# Shaping a minibinder against a transcription-repair-coupling factor domain protein

The starting design is a 93-residue minibinder that rests its third and fourth helices on a largely helical surface. Its target is a transcription-repair-coupling factor C-terminal domain-containing protein from unclassified Candidatus Rokubacteria.

Target sequence: MVGIRRVGAPRFEQGDGRLLIHLKLNRQPEAAWIQYFKTHALSAPLTGAKVTADRRELTVEVPPRSNLGELVTALDCFIECANLLSPGPRRPATPRSVPAGG

Starting binder: GVEEIARRLQELYDRGDERAIRILERVAERFAGDRDEAAELLGIHLRAIESFAERGDPELERAAFRDALQHIMANFSPRQVRVLERALEEVLQ

Predicted complex (target, then binder):
Amino acid sequence: MVGIRRVGAPRFEQGDGRLLIHLKLNRQPEAAWIQYFKTHALSAPLTGAKVTADRRELTVEVPPRSNLGELVTALDCFIECANLLSPGPRRPATPRSVPAGG
Amino acid sequence: GVEEIARRLQELYDRGDERAIRILERVAERFAGDRDEAAELLGIHLRAIESFAERGDPELERAAFRDALQHIMANFSPRQVRVLERALEEVLQ
């Protein structure tokens, strides 16, 4: 039971005032995960980013940035936030849905 | 303002002071019953911090903490900033 994670090094493409970041994922994310990533992971550092997903790859298009390492670690953080926002059959150590213990 | 509070919290975190995370947890808890979107997202950032700490990845843990502060600076209202400031004072006293 493992959430979505980046595998390997990101790939960068730069052209005409845009930066494309290609992230390979450990598995194909569900559609709901992709929606949470697009909606909630794009806070201030990634404002204006465009995200596409194809099987096990995320492509993120952003304005050029001076610190690519910080950008990639921010993307890893947003991947984890999307994991946490996506309800799923993945079982945490103590699910919260139970009223008094039975 | 909120940027100064964020710098103080980052400094606490960089010193290894657990109170940096505890202050943010207190703030997220204060708004949990209100269905406040900004506070709920802070809670998600805090869970990400804990997840990276459990993985033993201090670089991602630190980045998640900084991202939590960026979220606060971008999305907290003045009232929420005052709650954060009060939590900072209470925990550091």
């Amino acid at each position: 039971m493992v959430g979505i994670r980046r595998v390997g090094a990101p790939r960068f493409e730069q052209g005409d005032g845009r930066l494309l970041i290609h992230l390979k994922l450990n598995r194909q994310p569900e559609a709901a995960w992709i929606q949470y990533f697009k909606t909630h992971a794009l806070s201030a550092p990634l404002t204006g980013a465009k995200v596409t997903a194809d099987r096990r790859e995320l492509t993120v298009e952003v304005p050029p940035r001076s610190n690519l390492g910080e950008l990639v670690t921010a993307l890893d953080c947003f991947i984890e936030c999307a994991n946490l926002l996506s309800p799923g059959p993945r079982r945490p150590a103590t699910p919260r849905s139970v009223p008094a213990g039975g | 303002g909120v940027e100064e509070i964020a710098r103080r919290l980052q400094e606490l975190y960089d010193r290894g002071d657990e109170r940096a995370i505890r202050i943010l947890e207190r703030v997220a808890e204060r708004f949990a019953g209100d269905r406040d979107e900004a506070a709920e997202l802070l809670g998600i950032h805090l869970r990400a911090i804990e997840s990276f700490a459990e993985r033993g990845d201090p670089e991602l843990e630190r980045a998640a903490f900084r991202d939590a502060l960026q979220h606060i600076m971008a999305n907290f209202s003045p009232r929420q900033v005052r709650v954060l400031e009060r939590a900072l004072e209470e925990v550091l006293q």

On binder helix 3, Leu41, Ile44, His45 and Arg47 lie against a target patch formed by His40, Cys81, Leu84 and Leu85. Binder Ser51, Phe52 and Arg55 surround target Glu80. On helix 4, Leu60 meets target Thr73 and Asp76, and Arg66 forms a salt bridge with target Glu70.

Every structure and binding outcome here comes from computer modelling, not measurement. All changes are made in the binder, and each variant is compared with the reference, the best design up to that point.

## Helix 4 near target Thr73

What happens on changing leucine 60 to histidine?

Prediction: The variant scores far above the starting design and becomes the reference. His60 keeps leucine's packing against target Thr73 and Asp76 and adds a hydrogen bond to Asp76, although binder Leu41 loses target His40. A polar ring probably suits the neighbouring carboxylate better than a hydrocarbon does.

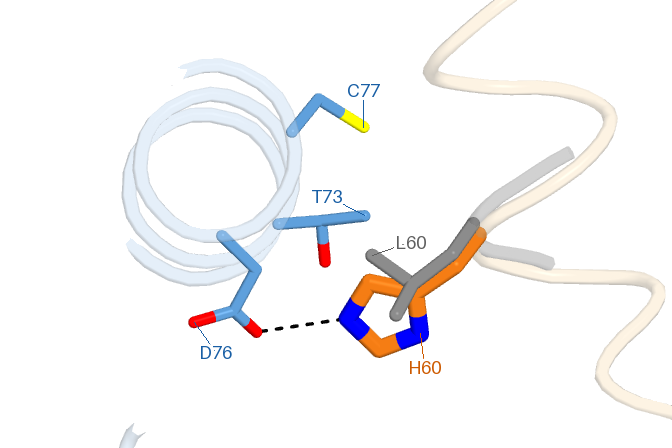
Leucine 60 to histidine beside target Thr73, Asp76 and Cys77, with the old side chain gray, the new one orange and target residues blue. Here and below, any dashes link polar atoms that lie close in one sampled model; the discussion ignores those that don't recur across predictions.

What about its neighbour, glutamate 59 to tryptophan?

Prediction: The score is about level, and the reference stays. Glutamate only grazes target Thr73, while tryptophan packs against it and forms a hydrogen bond. Added contact need not bring a gain.

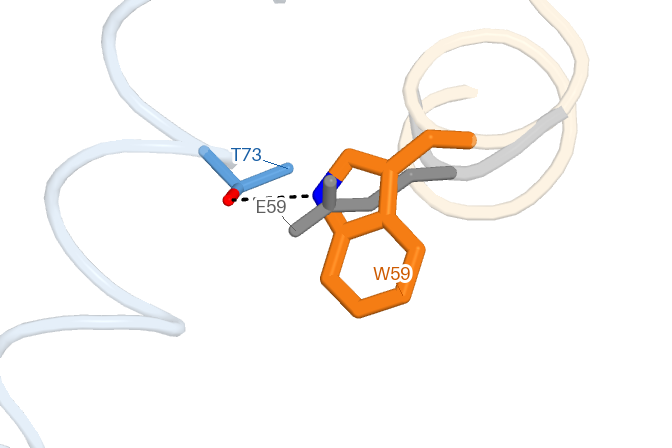
Glutamate 59 to tryptophan beside target Thr73.

## Helix 3 and the surface around target Glu80 and Cys81

How does alanine 48 to arginine fare?

Prediction: It scores far below the reference. Alanine sits at the edge of contact with target Glu80, Cys81 and Leu84, and with arginine no reliable binding arrangement emerges. The long side chain may lack room, despite the acid nearby.

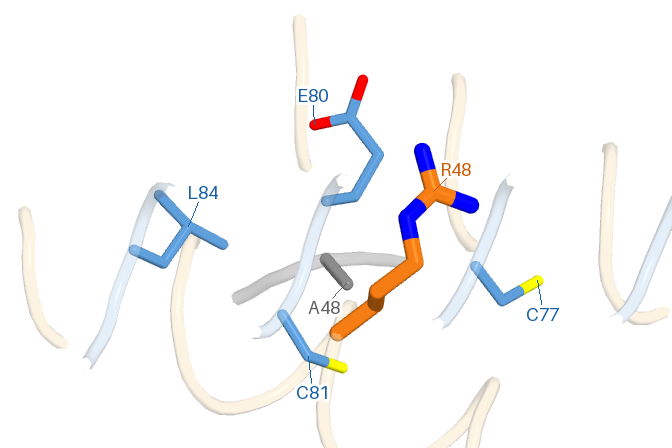
Alanine 48 to arginine near target Cys77, Glu80, Cys81 and Leu84.

What does serine 51 to tyrosine do?

Prediction: The change is predicted to diminish binding sharply. Serine packs against target Glu80 and hydrogen-bonds to it, whereas the tyrosine variant cannot be placed with confidence. Both have a hydroxyl, but tyrosine's ring probably holds it too far out.

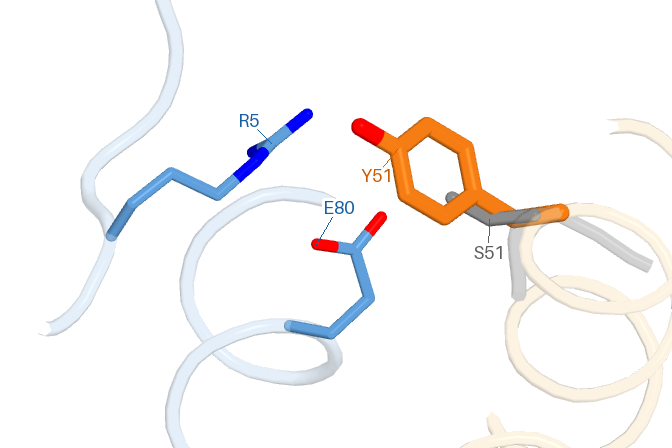
Serine 51 to tyrosine near target Arg5 and Glu80, with the variant overlaid on the earlier pose.

Suppose phenylalanine 52 to leucine accompanies histidine 60 to leucine?

Prediction: The pair falls far below the reference, with no dependable pose. It gives up the ring lying on target Cys77 and Glu80 and the hydrogen bond to target Asp76. Leucine is already the weaker choice at 60, so the cost at 52 is unclear.

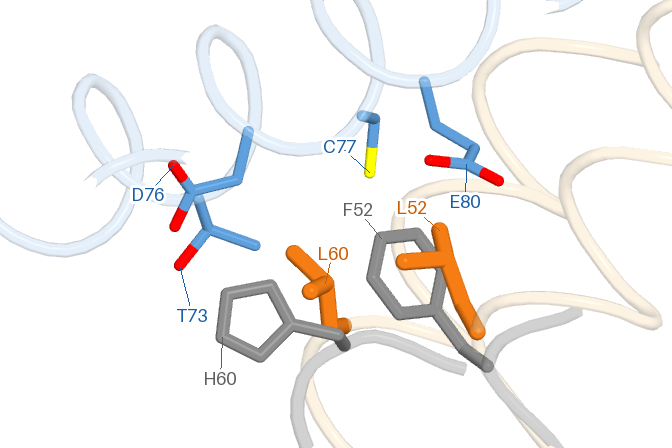
Phenylalanine 52 to leucine and histidine 60 to leucine near target Thr73, Asp76, Cys77 and Glu80.

What follows from isoleucine 44 to alanine with serine 51 to arginine?

Prediction: This variant scores below the reference. Ala44 keeps target Cys81 and Leu85 but loses Leu84, and binder Leu41 trades target Leu85 for His40. Arg51 reaches target Leu84 and forms a salt bridge with Glu80, which may not make up for the thinner hydrophobic packing.

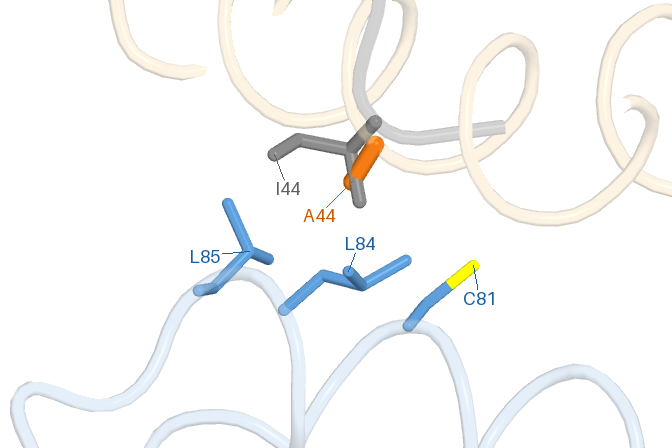
Isoleucine 44 to alanine beside target Cys81, Leu84 and Leu85.

And isoleucine 44 to leucine with histidine 45 to valine?

Prediction: Modelled binding is greatly diminished. Leu44 loses target Leu84, and Val45 only brushes target Cys81, where histidine packs. The binder shifts and its Leu41 leaves target Leu85. Shape seems to matter as well as hydrophobicity, though either change could be responsible.

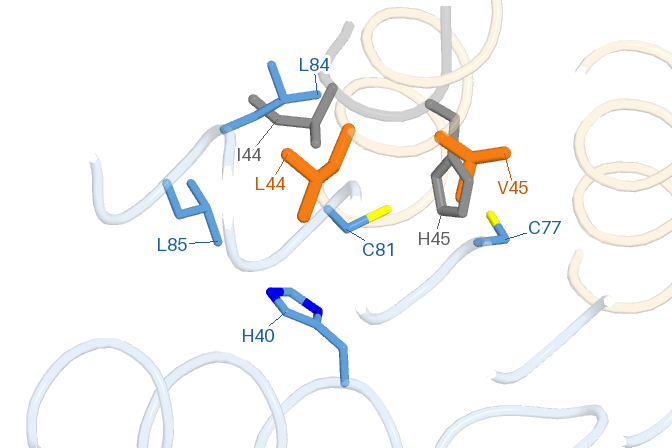
Isoleucine 44 to leucine and histidine 45 to valine near target His40, Cys77, Cys81, Leu84 and Leu85.

## The rim and the contacts with target Cys77 and Phe78

What comes of glutamate 40 to isoleucine with glutamate 59 to arginine?

Prediction: The pair is predicted to boost binding, and both changes enter the reference. Binder position 40 has no stable target contact either way, and position 59 still only grazes target Thr73. The contacts do not explain the gain, and neither change can be credited alone.

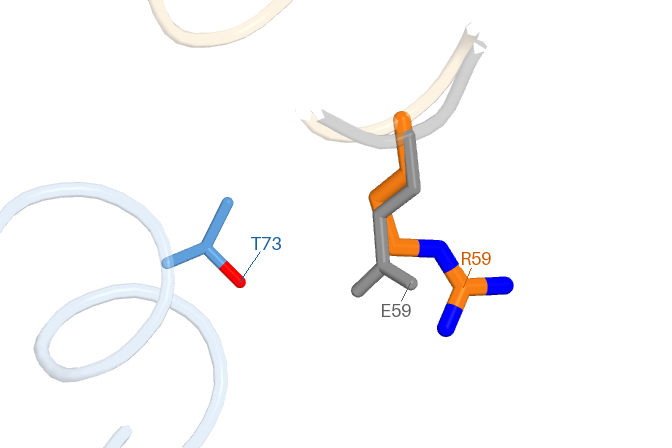
Glutamate 59 to arginine beside target Thr73.

How about glycine 43 to leucine with aspartate 67 to phenylalanine?

Prediction: The score hardly moves, so neither is kept. Position 43 makes no lasting target contact before or after. Asp67 packs on target Phe78, and phenylalanine extends this to Pro45, Ala74 and Cys77. Binder Arg66 loses its salt bridge to target Glu70, perhaps offsetting the added packing.

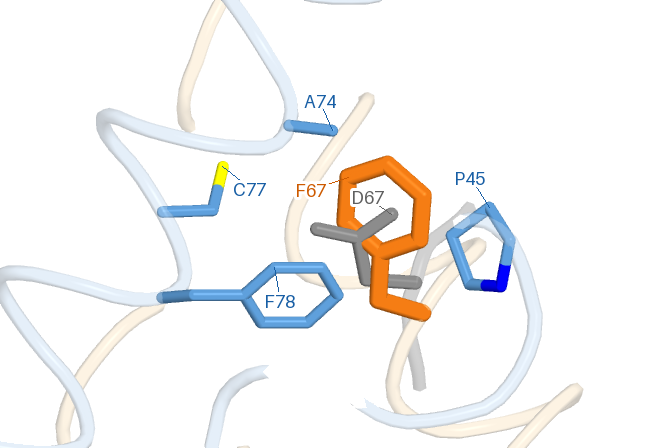
Aspartate 67 to phenylalanine beside target Pro45, Ala74, Cys77 and Phe78.

What if phenylalanine 52 to methionine is paired with aspartate 67 to proline?

Prediction: The result scores far below the reference. Met52 retains target Cys77 and Glu80, but Pro67 meets target Ala74 instead of Phe78. The binder moves, its His45 and Ala63 gaining target Phe78 and Thr73 while Arg47 loses target Leu84. Proline may distort helix 4, though the missing aromatic ring could also matter.

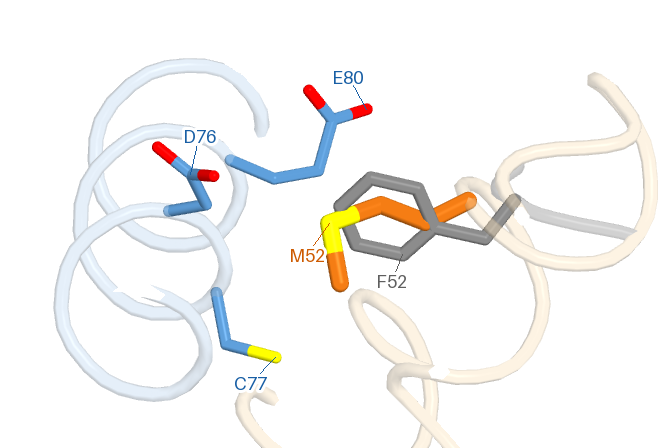
Phenylalanine 52 to methionine beside target Asp76, Cys77 and Glu80.

## Across the faces of helices 3 and 4

Where does alanine 48 to serine land?

Prediction: It scores far below the reference. Alanine now packs on target Glu80, but serine merely skims target Thr73 in a shifted pose. Binder Ser51, Arg55 and Arg66 lose, respectively, packing on target Glu80, packing on Arg5 and the Glu70 salt bridge. Serine is small, so this site seems sensitive to polarity or helix stability as well as bulk.

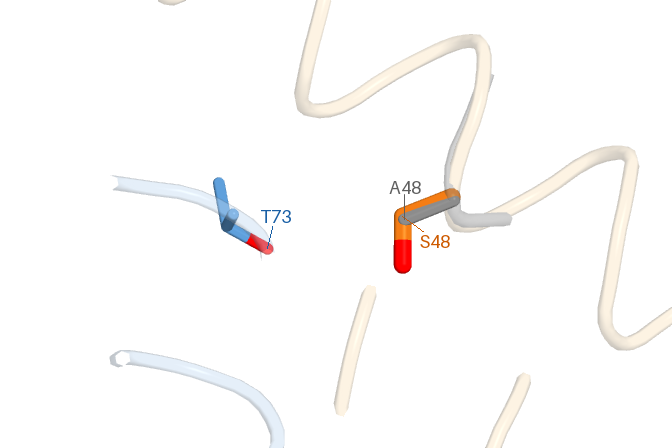
Alanine 48 to serine near target Thr73, with the old binder overlaid on the new pose.

What is the effect of isoleucine 44 to glycine?

Prediction: A large drop in binding is expected. Isoleucine covers target Cys81, Leu84 and Leu85, while glycine hardly reaches the first two. The pose moves, and binder Leu41 and Asp67 leave target Leu85 and Phe78. Isoleucine probably anchors this hydrophobic patch, and glycine may also loosen the helix.

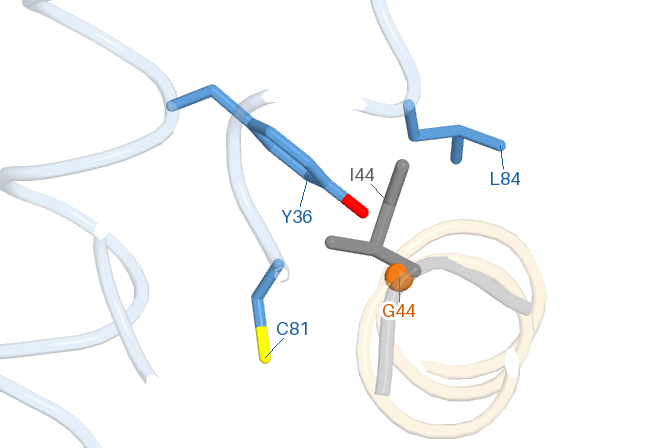
Isoleucine 44 to glycine near target Tyr36, Cys81 and Leu84, with the old binder overlaid on the new pose.

How does alanine 74 to glutamine compare?

Prediction: It scores about the same and is not kept. The longer side chain turns a faint contact with Ala44, in a target loop, into packing, while binder Arg55 stops packing on target Arg5. This helix 4 position appears to have room to spare.

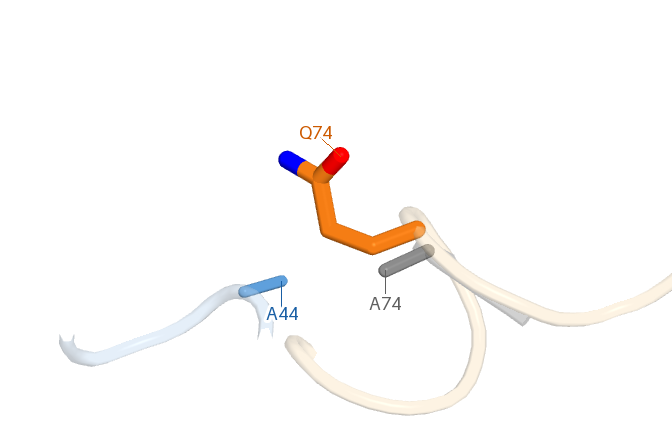
Alanine 74 to glutamine beside target Ala44.

What happens when isoleucine 44 to glycine joins serine 51 to arginine?

Prediction: The variant scores far below the reference. Arg51 makes a salt bridge with target Glu80, and binder Arg47 hydrogen-bonds to the backbone of target Leu84. However, Gly44 scarcely meets the hydrophobic patch, and binder Leu41 swaps target Leu85 for Thr39. The new polar links apparently cannot replace isoleucine's packing.

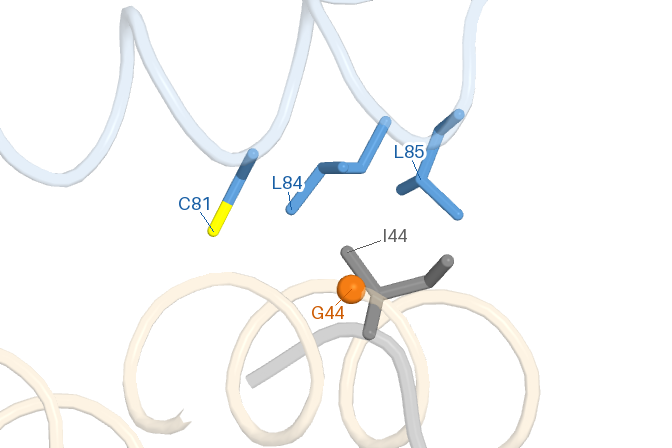
Isoleucine 44 to glycine beside target Cys81, Leu84 and Leu85.

What does serine 51 to tyrosine do in the current reference?

Prediction: Computed binding is again much diminished. Serine's hydrogen bond to target Glu80 is given up and no trustworthy pose results, consistent with a rigid ring fitting poorly here.

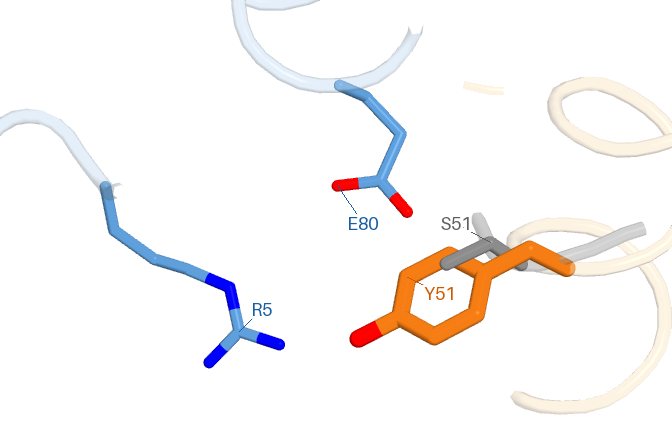
Serine 51 to tyrosine near target Arg5 and Glu80, with the variant superimposed on the earlier pose.

And alanine 48 to isoleucine?

Prediction: This scores far below the reference. Isoleucine keeps target Glu80 and adds Cys81, but binder Asp67 loses target Phe78. With charged, polar and hydrophobic replacements all scoring poorly, the site seems to want alanine's combination of small size and nonpolar character.

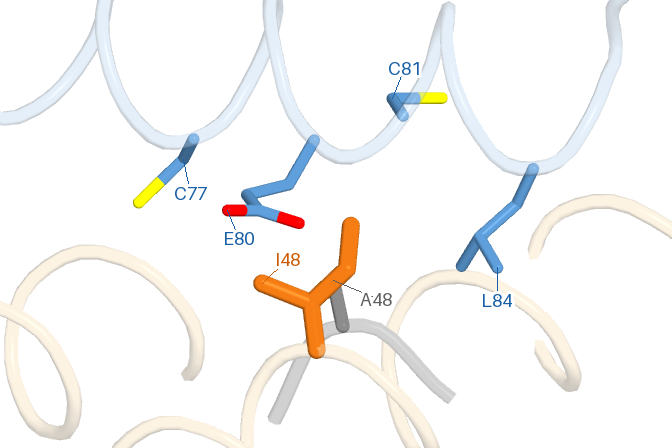
Alanine 48 to isoleucine beside target Cys77, Glu80, Cys81 and Leu84.

What about histidine 60 to lysine with arginine 66 to lysine?

Prediction: The pair is predicted to diminish binding greatly, and the binder's placement becomes uncertain. The original residues bond to target Asp76 and Glu70, respectively. Lysine could in principle pair with either acid, so positive charge alone seems insufficient at one or both sites.

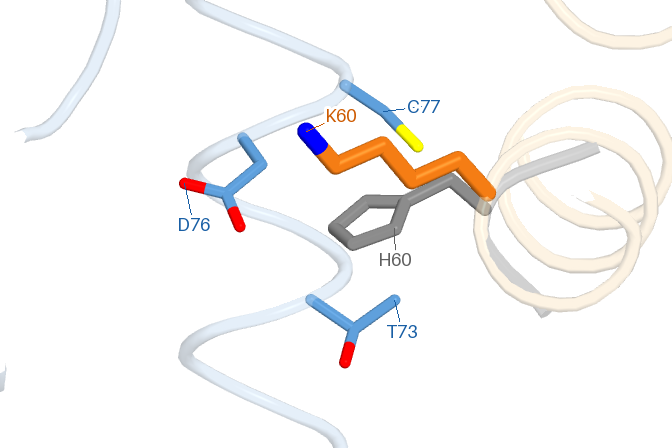
Histidine 60 to lysine near target Thr73, Asp76 and Cys77, with the variant overlaid on the earlier pose.

How does histidine 45 to methionine fare?

Prediction: It scores far below the reference. Histidine now only brushes target Cys81, while methionine packs on target Phe78. Binder Ala63 and Ala64 gain target Thr73 and Cys77, but Leu41 loses target Leu85. That loss may contribute, though the contacts do not fully explain so large a drop.

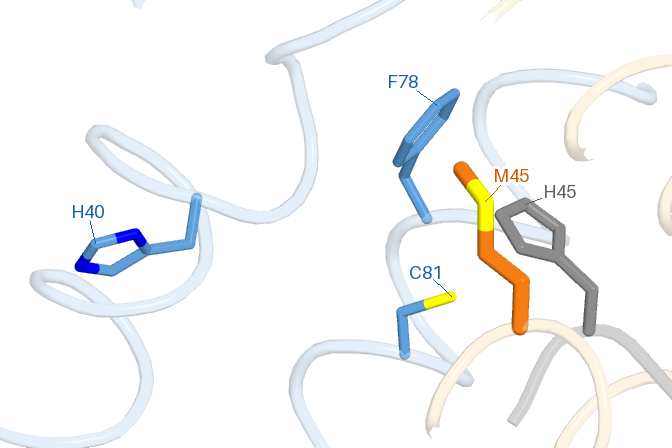
Histidine 45 to methionine near target His40, Phe78 and Cys81.

## What this target wants

The best design carries leucine 60 to histidine, glutamate 40 to isoleucine and glutamate 59 to arginine. It scores far above the start, with a confidently predicted interface.

Final binder: GVEEIARRLQELYDRGDERAIRILERVAERFAGDRDEAAILLGIHLRAIESFAERGDPRHERAAFRDALQHIMANFSPRQVRVLERALEEVLQ

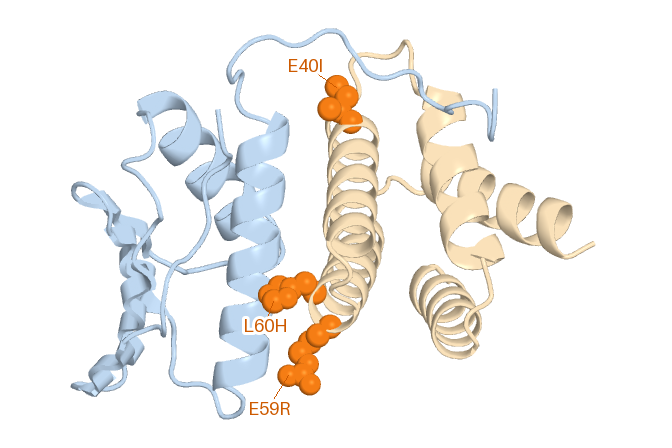
The final complex, with the target pale blue, the binder pale orange and side chains that differ from the start as orange spheres.

The predictions favor a hydrophobic anchor beside well-placed polar contacts. Binder Ile44 covers target Cys81, Leu84 and Leu85, flanked by Leu41 and Arg47. Position 48 wants tiny, nonpolar alanine, and 45 does better with histidine than methionine. Near the target's acids, the favored design pairs Ser51 and Arg55 with Glu80, His60 with Asp76, and Arg66 with Glu70. It also keeps aromatic Phe52 on target Cys77, although positions 52 and 66 are never changed alone.

The predictions argue against glycine at 44, tyrosine at 51 and leucine at 60, and caution against proline within helix 4. Binder positions 59, 67 and 74 accept larger side chains, but extra packing there brings no clear predicted gain.